# Mutating a minibinder against ribosomal protein bL21

The target was the bacterial large ribosomal subunit protein bL21.

Target sequence: MFAVIKTGGKQYSVTAGDTITVMALEGAAGDKITFDEVLFVGAEGSAKIGAPLVAGASVTGEIAEQARSPKTLSFKKRRRQNSKRKRGHRQDLTIVRITGIEAGA

Starting minibinder: SEIERLRRNGRYEEAARLIVREARRWVREYGVERGMRRVRNILRRVGISEERTETILLILDMALRRGYRREHVLMMEMLRKILQQ

Structure prediction before any mutation:
């Protein structure tokens, strides 16, 4: 069984046991979370298509880590580090372990 | 296109069948990446929203990578239902 969820304006295909990296969610590592924007639930030989959401469906997960993306830098030479004119840009990200899928009605 | 015409006329299963046939041909001949790109272009031309298109492509990729033996059946059901909406 797998699902497609929408969170943070993005879609993710998931099954139980997957780890996904999503746009930051509130919470701490170990917190249980539920994704209620489920666009599709599928198993072999069956499909529930949302219109746009699958009624009663949800995907549960556990926050594994709150993280930031790696800093992206452009090196201009030379032997310089920590250039003052560059600001590192990082995105706040949440690593979530998918624990279950409820197919709904 | 013929797919667009079939959808407009309410012949959703026929439209879905042609999409799946084209998708399978491209994946077989050119690989998954190019096959997905072909499917995206078809769906866009048919008038499926970008959000729906992304969902369809994620499902196709999942079915192919996880080895679902009846990926064409899953795609047929998904597409038929989406084309009706």
């Amino acid at each position: 069984m797998f699902a497609v969820i929408k969170t943070g304006g993005k879609q993710y295909s998931v099954t139980a046991g997957d780890t996904i990296t999503v746009m930051a969610l509130e919470g701490a590592a170990g917190d249980k979370i539920t994704f209620d924007e489920v666009l599709f639930v599928g198993a072999e030989g069956s499909a529930k298509i949302g219109a746009p959401l699958v009624a009663g469906a949800s995907v549960t997960g556990e926050i594994a880590e709150q993280a930031r993306s790696p800093k992206t830098l452009s090196f201009k030479k030379r032997r310089r580090q920590n250039s003052k004119r560059k600001r590192g840009h990082r995105q706040d990200l949440t690593i979530v372990r998918i624990t279950g899928i409820e197919a709904g009605a | 296109s013929e797919i667009e015409r079939l959808r407009r006329n309410g012949r959703y299963e026929e439209a879905a069948r042609l999409i799946v046939r084209e998708a399978r041909r491209w994946v077989r001949e050119y690989g998954v990446e190019r096959g997905m790109r072909r499917v995206r272009n078809i769906l866009r031309r048919v008038g499926i929203s970008e959000e729906r298109t992304e969902t369809i492509l994620l499902i196709l990729d999942m079915a192919l990578r996880r080895g679902y033996r009846r990926e064409h059946v899953l795609m047929m059901e998904m597409l038929r239902k989406i084309l009706q909406q």

All structures and binding effects described here were computed, not measured.

## 1. L58T and M62I

Both mutations fell in the binder's fourth helix, where Leu58 lay against the target's Val4, Gln11, Tyr12 and Ser13, and Met62 against its Phe2, Ser13 and Val14. The mutant scored far below the starting design, which remained the reference, the design to beat. No reliable complex emerged. Shorter, beta-branched side chains may have covered these target strands poorly and weakened the helix.

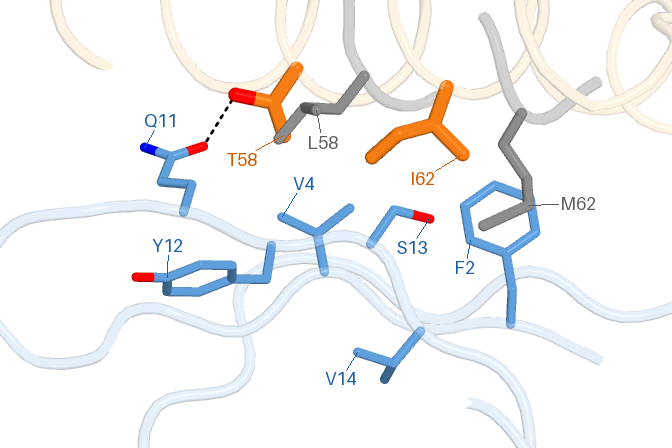
L58T and M62I near target Phe2, Val4 and Gln11 to Val14, with old side chains gray, new ones orange and target residues blue. Only one of the repeated predictions is pictured each time, with dashes for its possible hydrogen bonds; the text follows the consensus of the predictions, so the two can differ.

## 2. E54H and L58F

Binder Glu54 rested on target Gln11, one helical turn from Leu58 and its patch of strand residues. Replacing both with ring-bearing residues was predicted to impair binding severely. The model could not place this mutant with confidence. Phenylalanine may have been too bulky for the leucine's site, though the histidine could also have contributed.

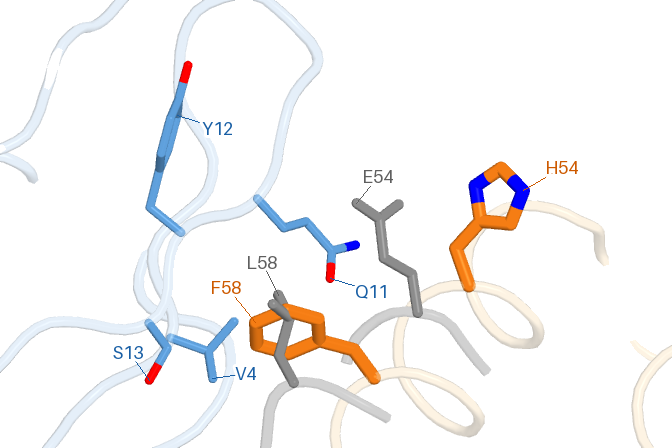
E54H and L58F beside target Val4, Gln11, Tyr12 and Ser13.

## 3. E54D and R66K

Two charge-preserving mutations altered the fourth helix, where Glu54 touched target Gln11 and Arg66 formed a salt bridge with target Asp18. The mutant scored level with the reference and was not adopted. Asp54 only grazed Gln11, Lys66 had no lasting partner, and binder Met62 lost target Ser13 and Val14. The Asp18 salt bridge therefore seemed dispensable.

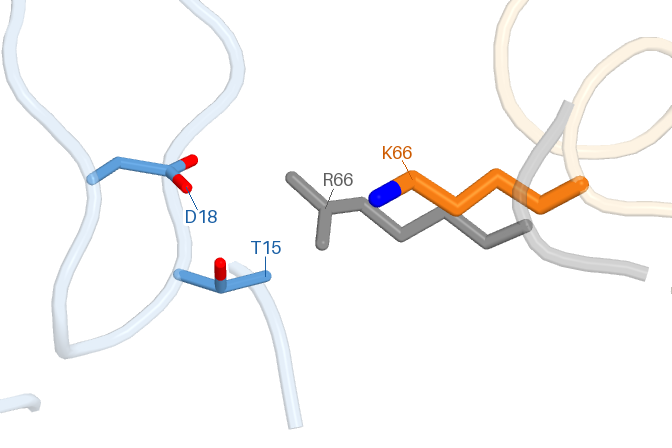
R66K with target Thr15 and Asp18.

## 4. E51T and I59Y

In the same helix, Glu51 made a salt bridge with target Lys6 and a backbone hydrogen bond to target Gln11, while Ile59 met the target's Phe2, Val4 and Phe40. By the model, this mutant was much less likely to bind. It had no dependable docking position, plausibly because threonine removed a charge pair, tyrosine crowded a hydrophobic patch, or both.

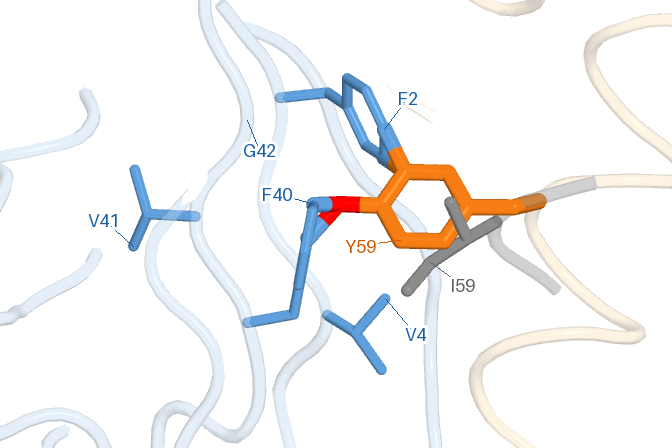
I59Y among target Phe2, Val4 and Phe40.

## 5. I59T and R65K

Here binder Ile59, on the target's Phe2, Val4 and Phe40, became threonine, and Arg65, a fourth-helix residue without a stable target contact, became lysine. The pair was predicted to improve binding, and the mutant became the reference.

Thr59 kept both phenylalanines but let go of Val4, and Lys65 stayed unengaged. In the binder's following loop, Arg69 gained a backbone hydrogen bond to target Glu44. A smaller residue at 59 may have let that loop settle closer, but neither mutation was tested alone.

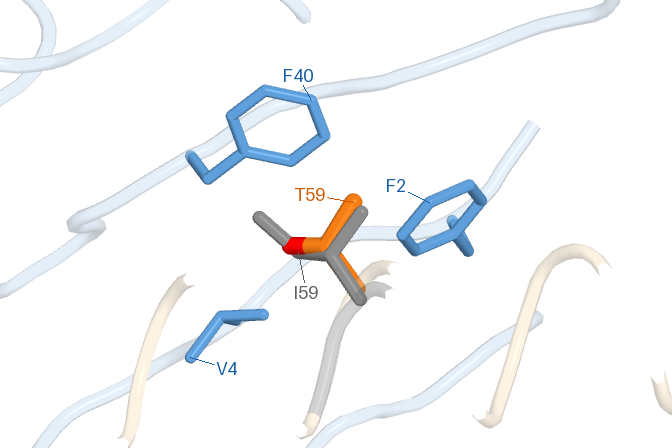
I59T facing target Phe2, Val4 and Phe40.

## 6. Y68S and R69I

Within that binder loop, Tyr68 leaned on the target's Phe2, Ala43 and Glu44, next to Arg69 and its hydrogen bond. The double mutant scored below the reference. Neither new residue held on to the target, and binder Leu58, Thr59 and Met62 lost some packing, although the fifth helix gained contacts. The loop probably helped seat the fourth helix.

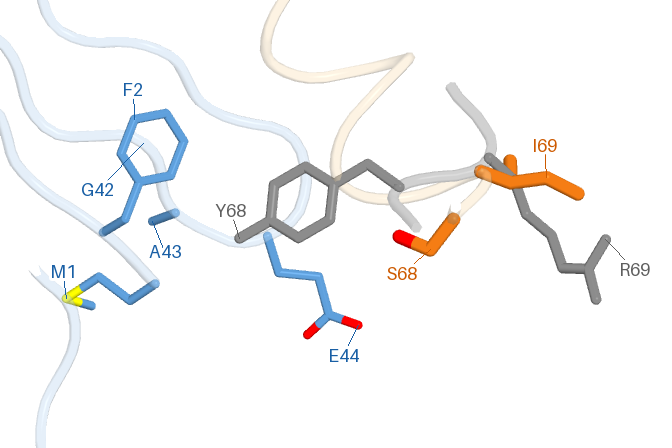
Y68S and R69I near target Phe2, Ala43 and Glu44.

## 7. K81F and I82A

Lys81 and Ile82, in the binder's fifth helix, both touched target Ile49. Mutating them was predicted to be advantageous, and both changes were carried forward. Phe81 spanned target Ile49 and Ala51, whereas Ala82 made no persistent contact. An aromatic ring likely suited this nonpolar surface better than lysine did, though the alanine's share remained unknown.

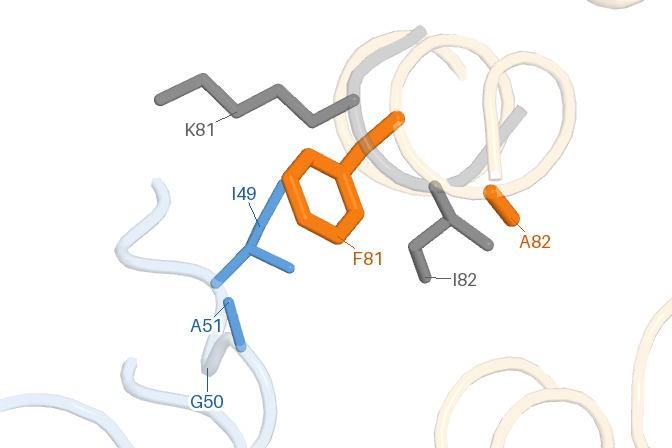
K81F and I82A alongside target Ile49, Gly50 and Ala51.

## 8. E51N and R66H

In the new reference, binder Glu51 still paired with target Lys6, while Arg66 only brushed target Thr15. This mutant was less likely to bind, by the model. Asn51 preserved the backbone hydrogen bond to target Gln11 but not the salt bridge. That loss may have outweighed His66 packing against Thr15 and a new hydrogen bond from binder Tyr68 to the backbone of target Met1.

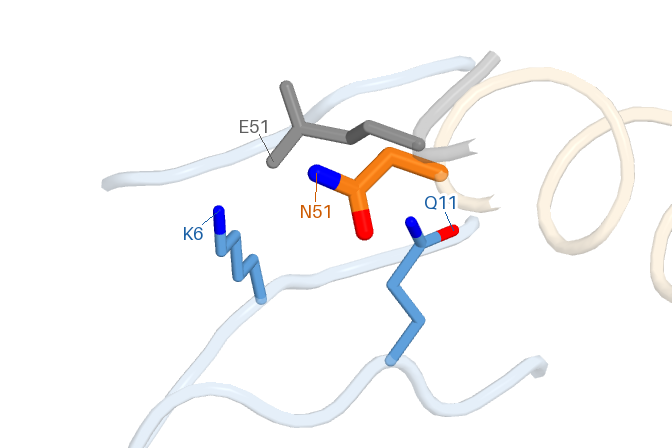
E51N with target Lys6 and Gln11.

## 9. M78W

Met78, in the binder's fifth helix, sat against target Phe40 and Ile49. Tryptophan there was predicted to impair binding. It touched the same residues, but its neighbors shifted: binder Leu74 traded target Ser46 for Phe40, and binder Glu77 hydrogen-bonded to the backbone of target Ala47. The large ring may have pushed the helix into a poorer fit.

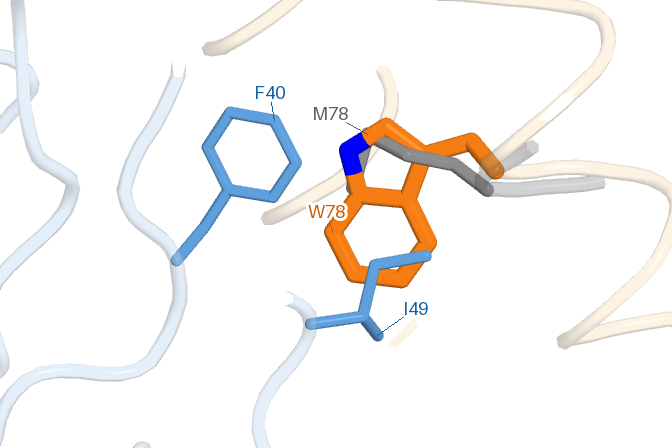
M78W against target Phe40 and Ile49.

## 10. M78E

The same methionine, on target Phe40 and Ile49, next became glutamate. This mutant scored above the reference and replaced it. Glu78 retained both contacts, presumably through the nonpolar stem of its side chain, and binder Arg52 regained a hydrogen bond to the backbone of target Gly50. No salt bridge to the target appeared, so the contacts did not clearly explain why an acid helped.

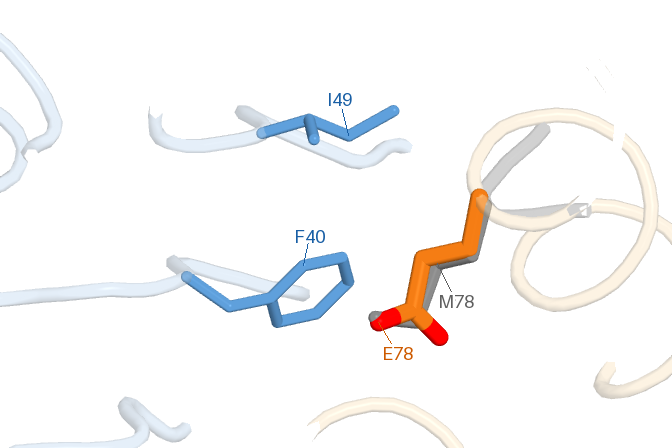
M78E against target Phe40 and Ile49.

## 11. E22L

Glu22 lay in the binder's second helix, away from the interface. Leucine was predicted to be tolerated but brought no gain, so the reference stood. Leu22 did not reach the target either. Binder Arg66 lost a hydrogen bond to target Thr15, again suggesting that its contacts mattered little.

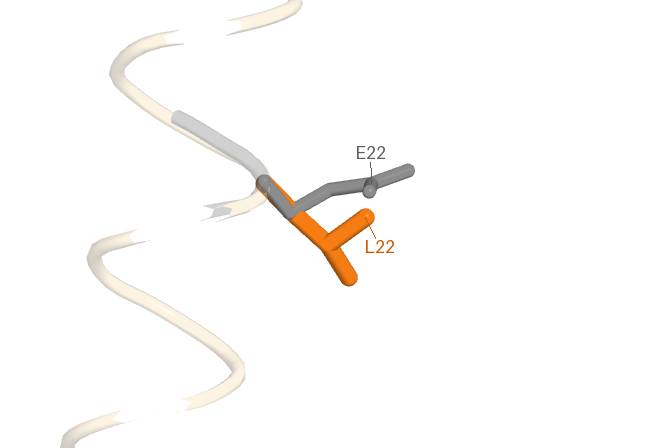
E22L, with no target residue close enough to draw.

## 12. E78R

This mutation reversed the charge of binder Glu78, which lay on target Phe40 and Ile49. It was predicted to be highly damaging. Arg78 still met both residues, but binder Arg52, Arg70 and Glu77 lost contacts with target Gly50, Gly45 and Ala47, respectively. A longer, positive side chain apparently disturbed the fit well beyond its own site.

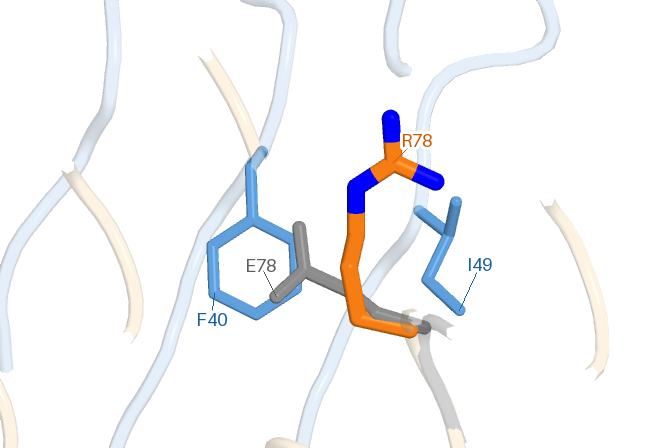
E78R beside target Phe40 and Ile49.

## 13. R70M

Binder loop residue Arg70 made a backbone hydrogen bond to target Glu44 and touched target Gly45. With methionine, the design scored below the reference. Met70 merely rested on Glu44, binder Tyr68 lost target Ala43 and Glu44, and binder Glu78 lost target Ile49. Arginine's positive charge may have helped hold the acidic target loop close.

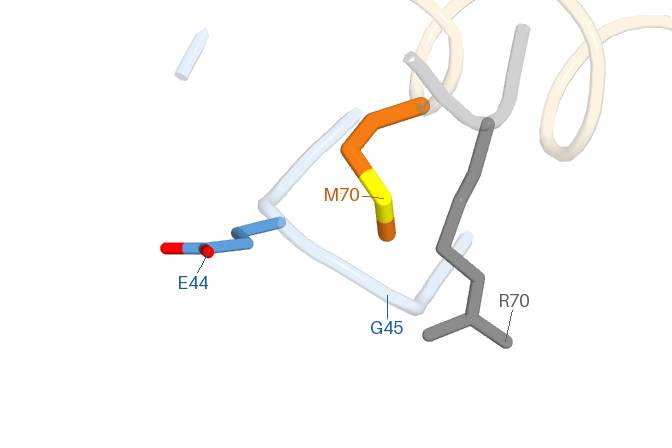
R70M next to target Glu44 and Gly45.

## 14. E51S and R69Y

Binder Glu51 bonded with target Lys6 and Gln11, and Arg69 with target Glu44. Changing both made binding far less likely, by the model. No trustworthy structure was available to explain why, but serine could not have preserved the salt bridge, a loss shared with mutant 8.

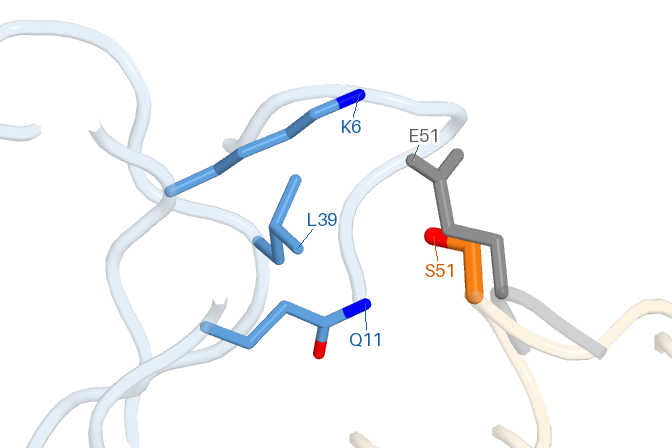
E51S, overlaid on the reference pose, near target Lys6, Gln11 and Leu39.

## 15. L58S and E78W

Binder Leu58 covered target Val4 and Gln11 to Ser13, while Glu78 contacted target Phe40 and Ile49. The mutant scored far below the reference. Ser58 scarcely reached Val4 and Ser13, Trp78 kept the old partners, and binder Arg66, Arg70 and Glu77 lost contacts. Tryptophan had already fared poorly alone, and stripping away the leucine's packing probably added to the cost.

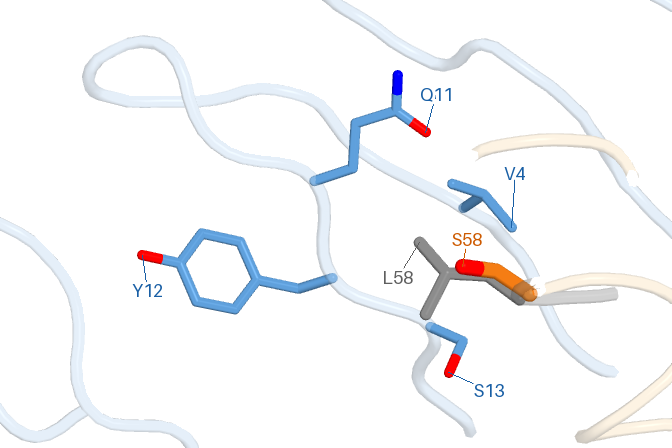
L58S over target Val4, Gln11, Tyr12 and Ser13.

## 16. E51Q and Y68N

Amides replaced binder Glu51, the partner of target Lys6, and Tyr68, which lay across the target's Phe2, Ala43 and Glu44. Together they were predicted to impair binding greatly. The model found no convincing bound arrangement. Glutamine lacks the charge and asparagine the broad ring, so separate anchors may have weakened at once.

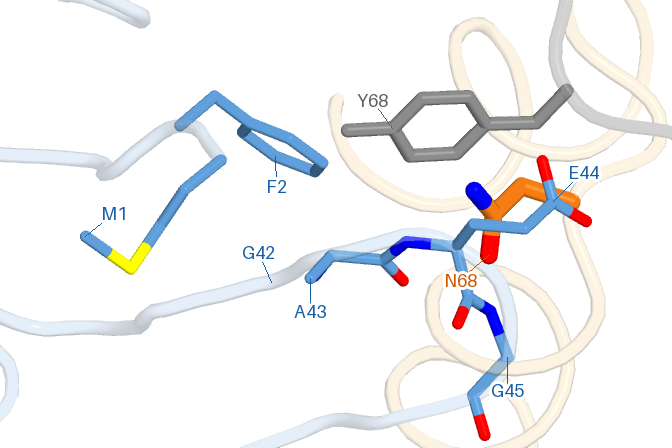
Y68N, overlaid on the reference pose, near target Phe2, Ala43 and Glu44.

## 17. F81E

Binder Phe81 covered target Ile49 and Ala51. Glutamate in its place was predicted to be damaging. Glu81 reached only Ile49, and the bond from binder Arg52 to target Gly50 disappeared. This single mutation supported the idea that position 81 benefited from a large nonpolar face.

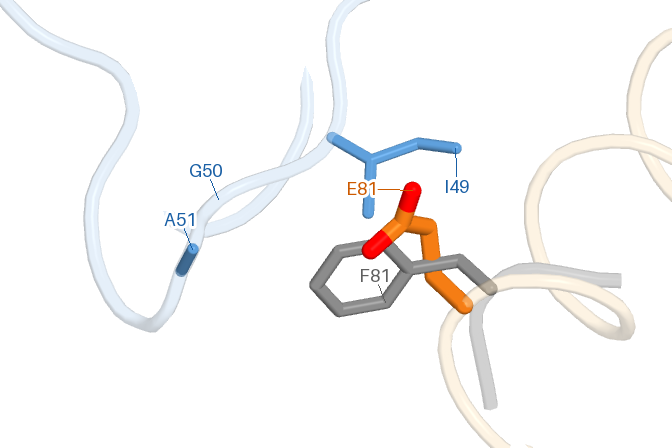
F81E alongside target Ile49, Gly50 and Ala51.

## 18. R52V and E78L

Arg52, in the binder's fourth helix, hydrogen-bonded to the backbone of target Gly50, and Glu78 sat on target Phe40 and Ile49. Making both hydrophobic gave a mutant that scored below the reference. Val52 lost touch with the target, while Leu78 kept the same neighbors. The missing hydrogen bond, the missing acid or both could have been responsible.

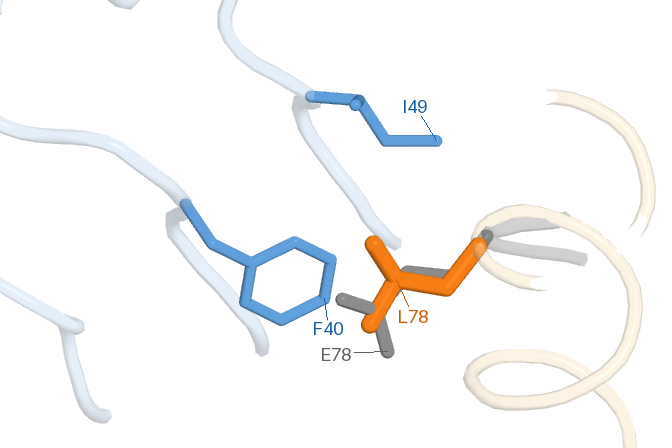
E78L with target Phe40 and Ile49.

## 19. L58I and E78R

Binder Leu58, on target Val4 and Gln11 to Ser13, became its isomer, and Glu78, on target Phe40 and Ile49, became arginine. The combination was predicted to be severely damaging, and its placement on the target was uncertain. Because E78R alone had carried a large penalty, little could be concluded about isoleucine.

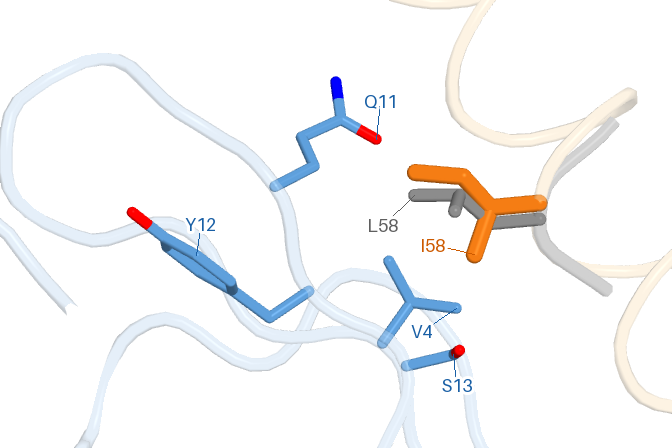
L58I over target Val4, Gln11, Tyr12 and Ser13.

## The final design

Mutant 10 was the best overall and scored far above the start, with a confidently predicted interface. It carried I59T, R65K, M78E, K81F and I82A.

Final sequence: SEIERLRRNGRYEEAARLIVREARRWVREYGVERGMRRVRNILRRVGISEERTETILLTLDMALKRGYRREHVLMMEELRFALQQ

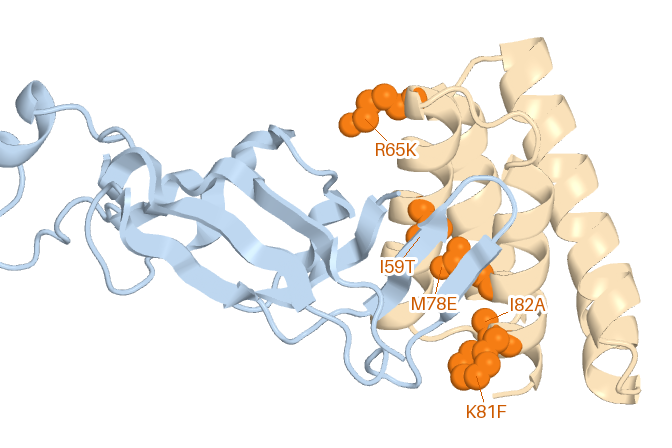
The final complex, with the target pale blue, the binder pale orange and the mutated side chains as orange spheres.

## What bL21 wants from a binder

The predictions favored a fourth helix laid along the target's strands. Binder Glu51 supplied an acid for target Lys6, Thr55 hydrogen-bonded to target Gln11, and Leu58 and Met62 gave nonpolar cover from target Phe2 and Val4 across to Val14. A compact Thr59 fitted against target Phe2 and Phe40. Thr55 was never varied, and the others changed only in pairs, so their individual roles were inferred.

In the binder's loop, the model preferred an aromatic Tyr68 and arginines at 69 and 70 near target Glu44. In the fifth helix, it favored phenylalanine at 81, over target Ile49 and Ala51, and glutamate at 78, despite that position's hydrophobic neighbors.

The changes to avoid, by these predictions, were removing the charge at binder position 51, replacing Leu58, enlarging residue 59, shrinking Tyr68, giving up Arg52 or Arg70, and placing arginine or tryptophan at 78 or glutamate at 81. Conservative swaps at 54 and 66, and leucine at the distant position 22, made little predicted difference.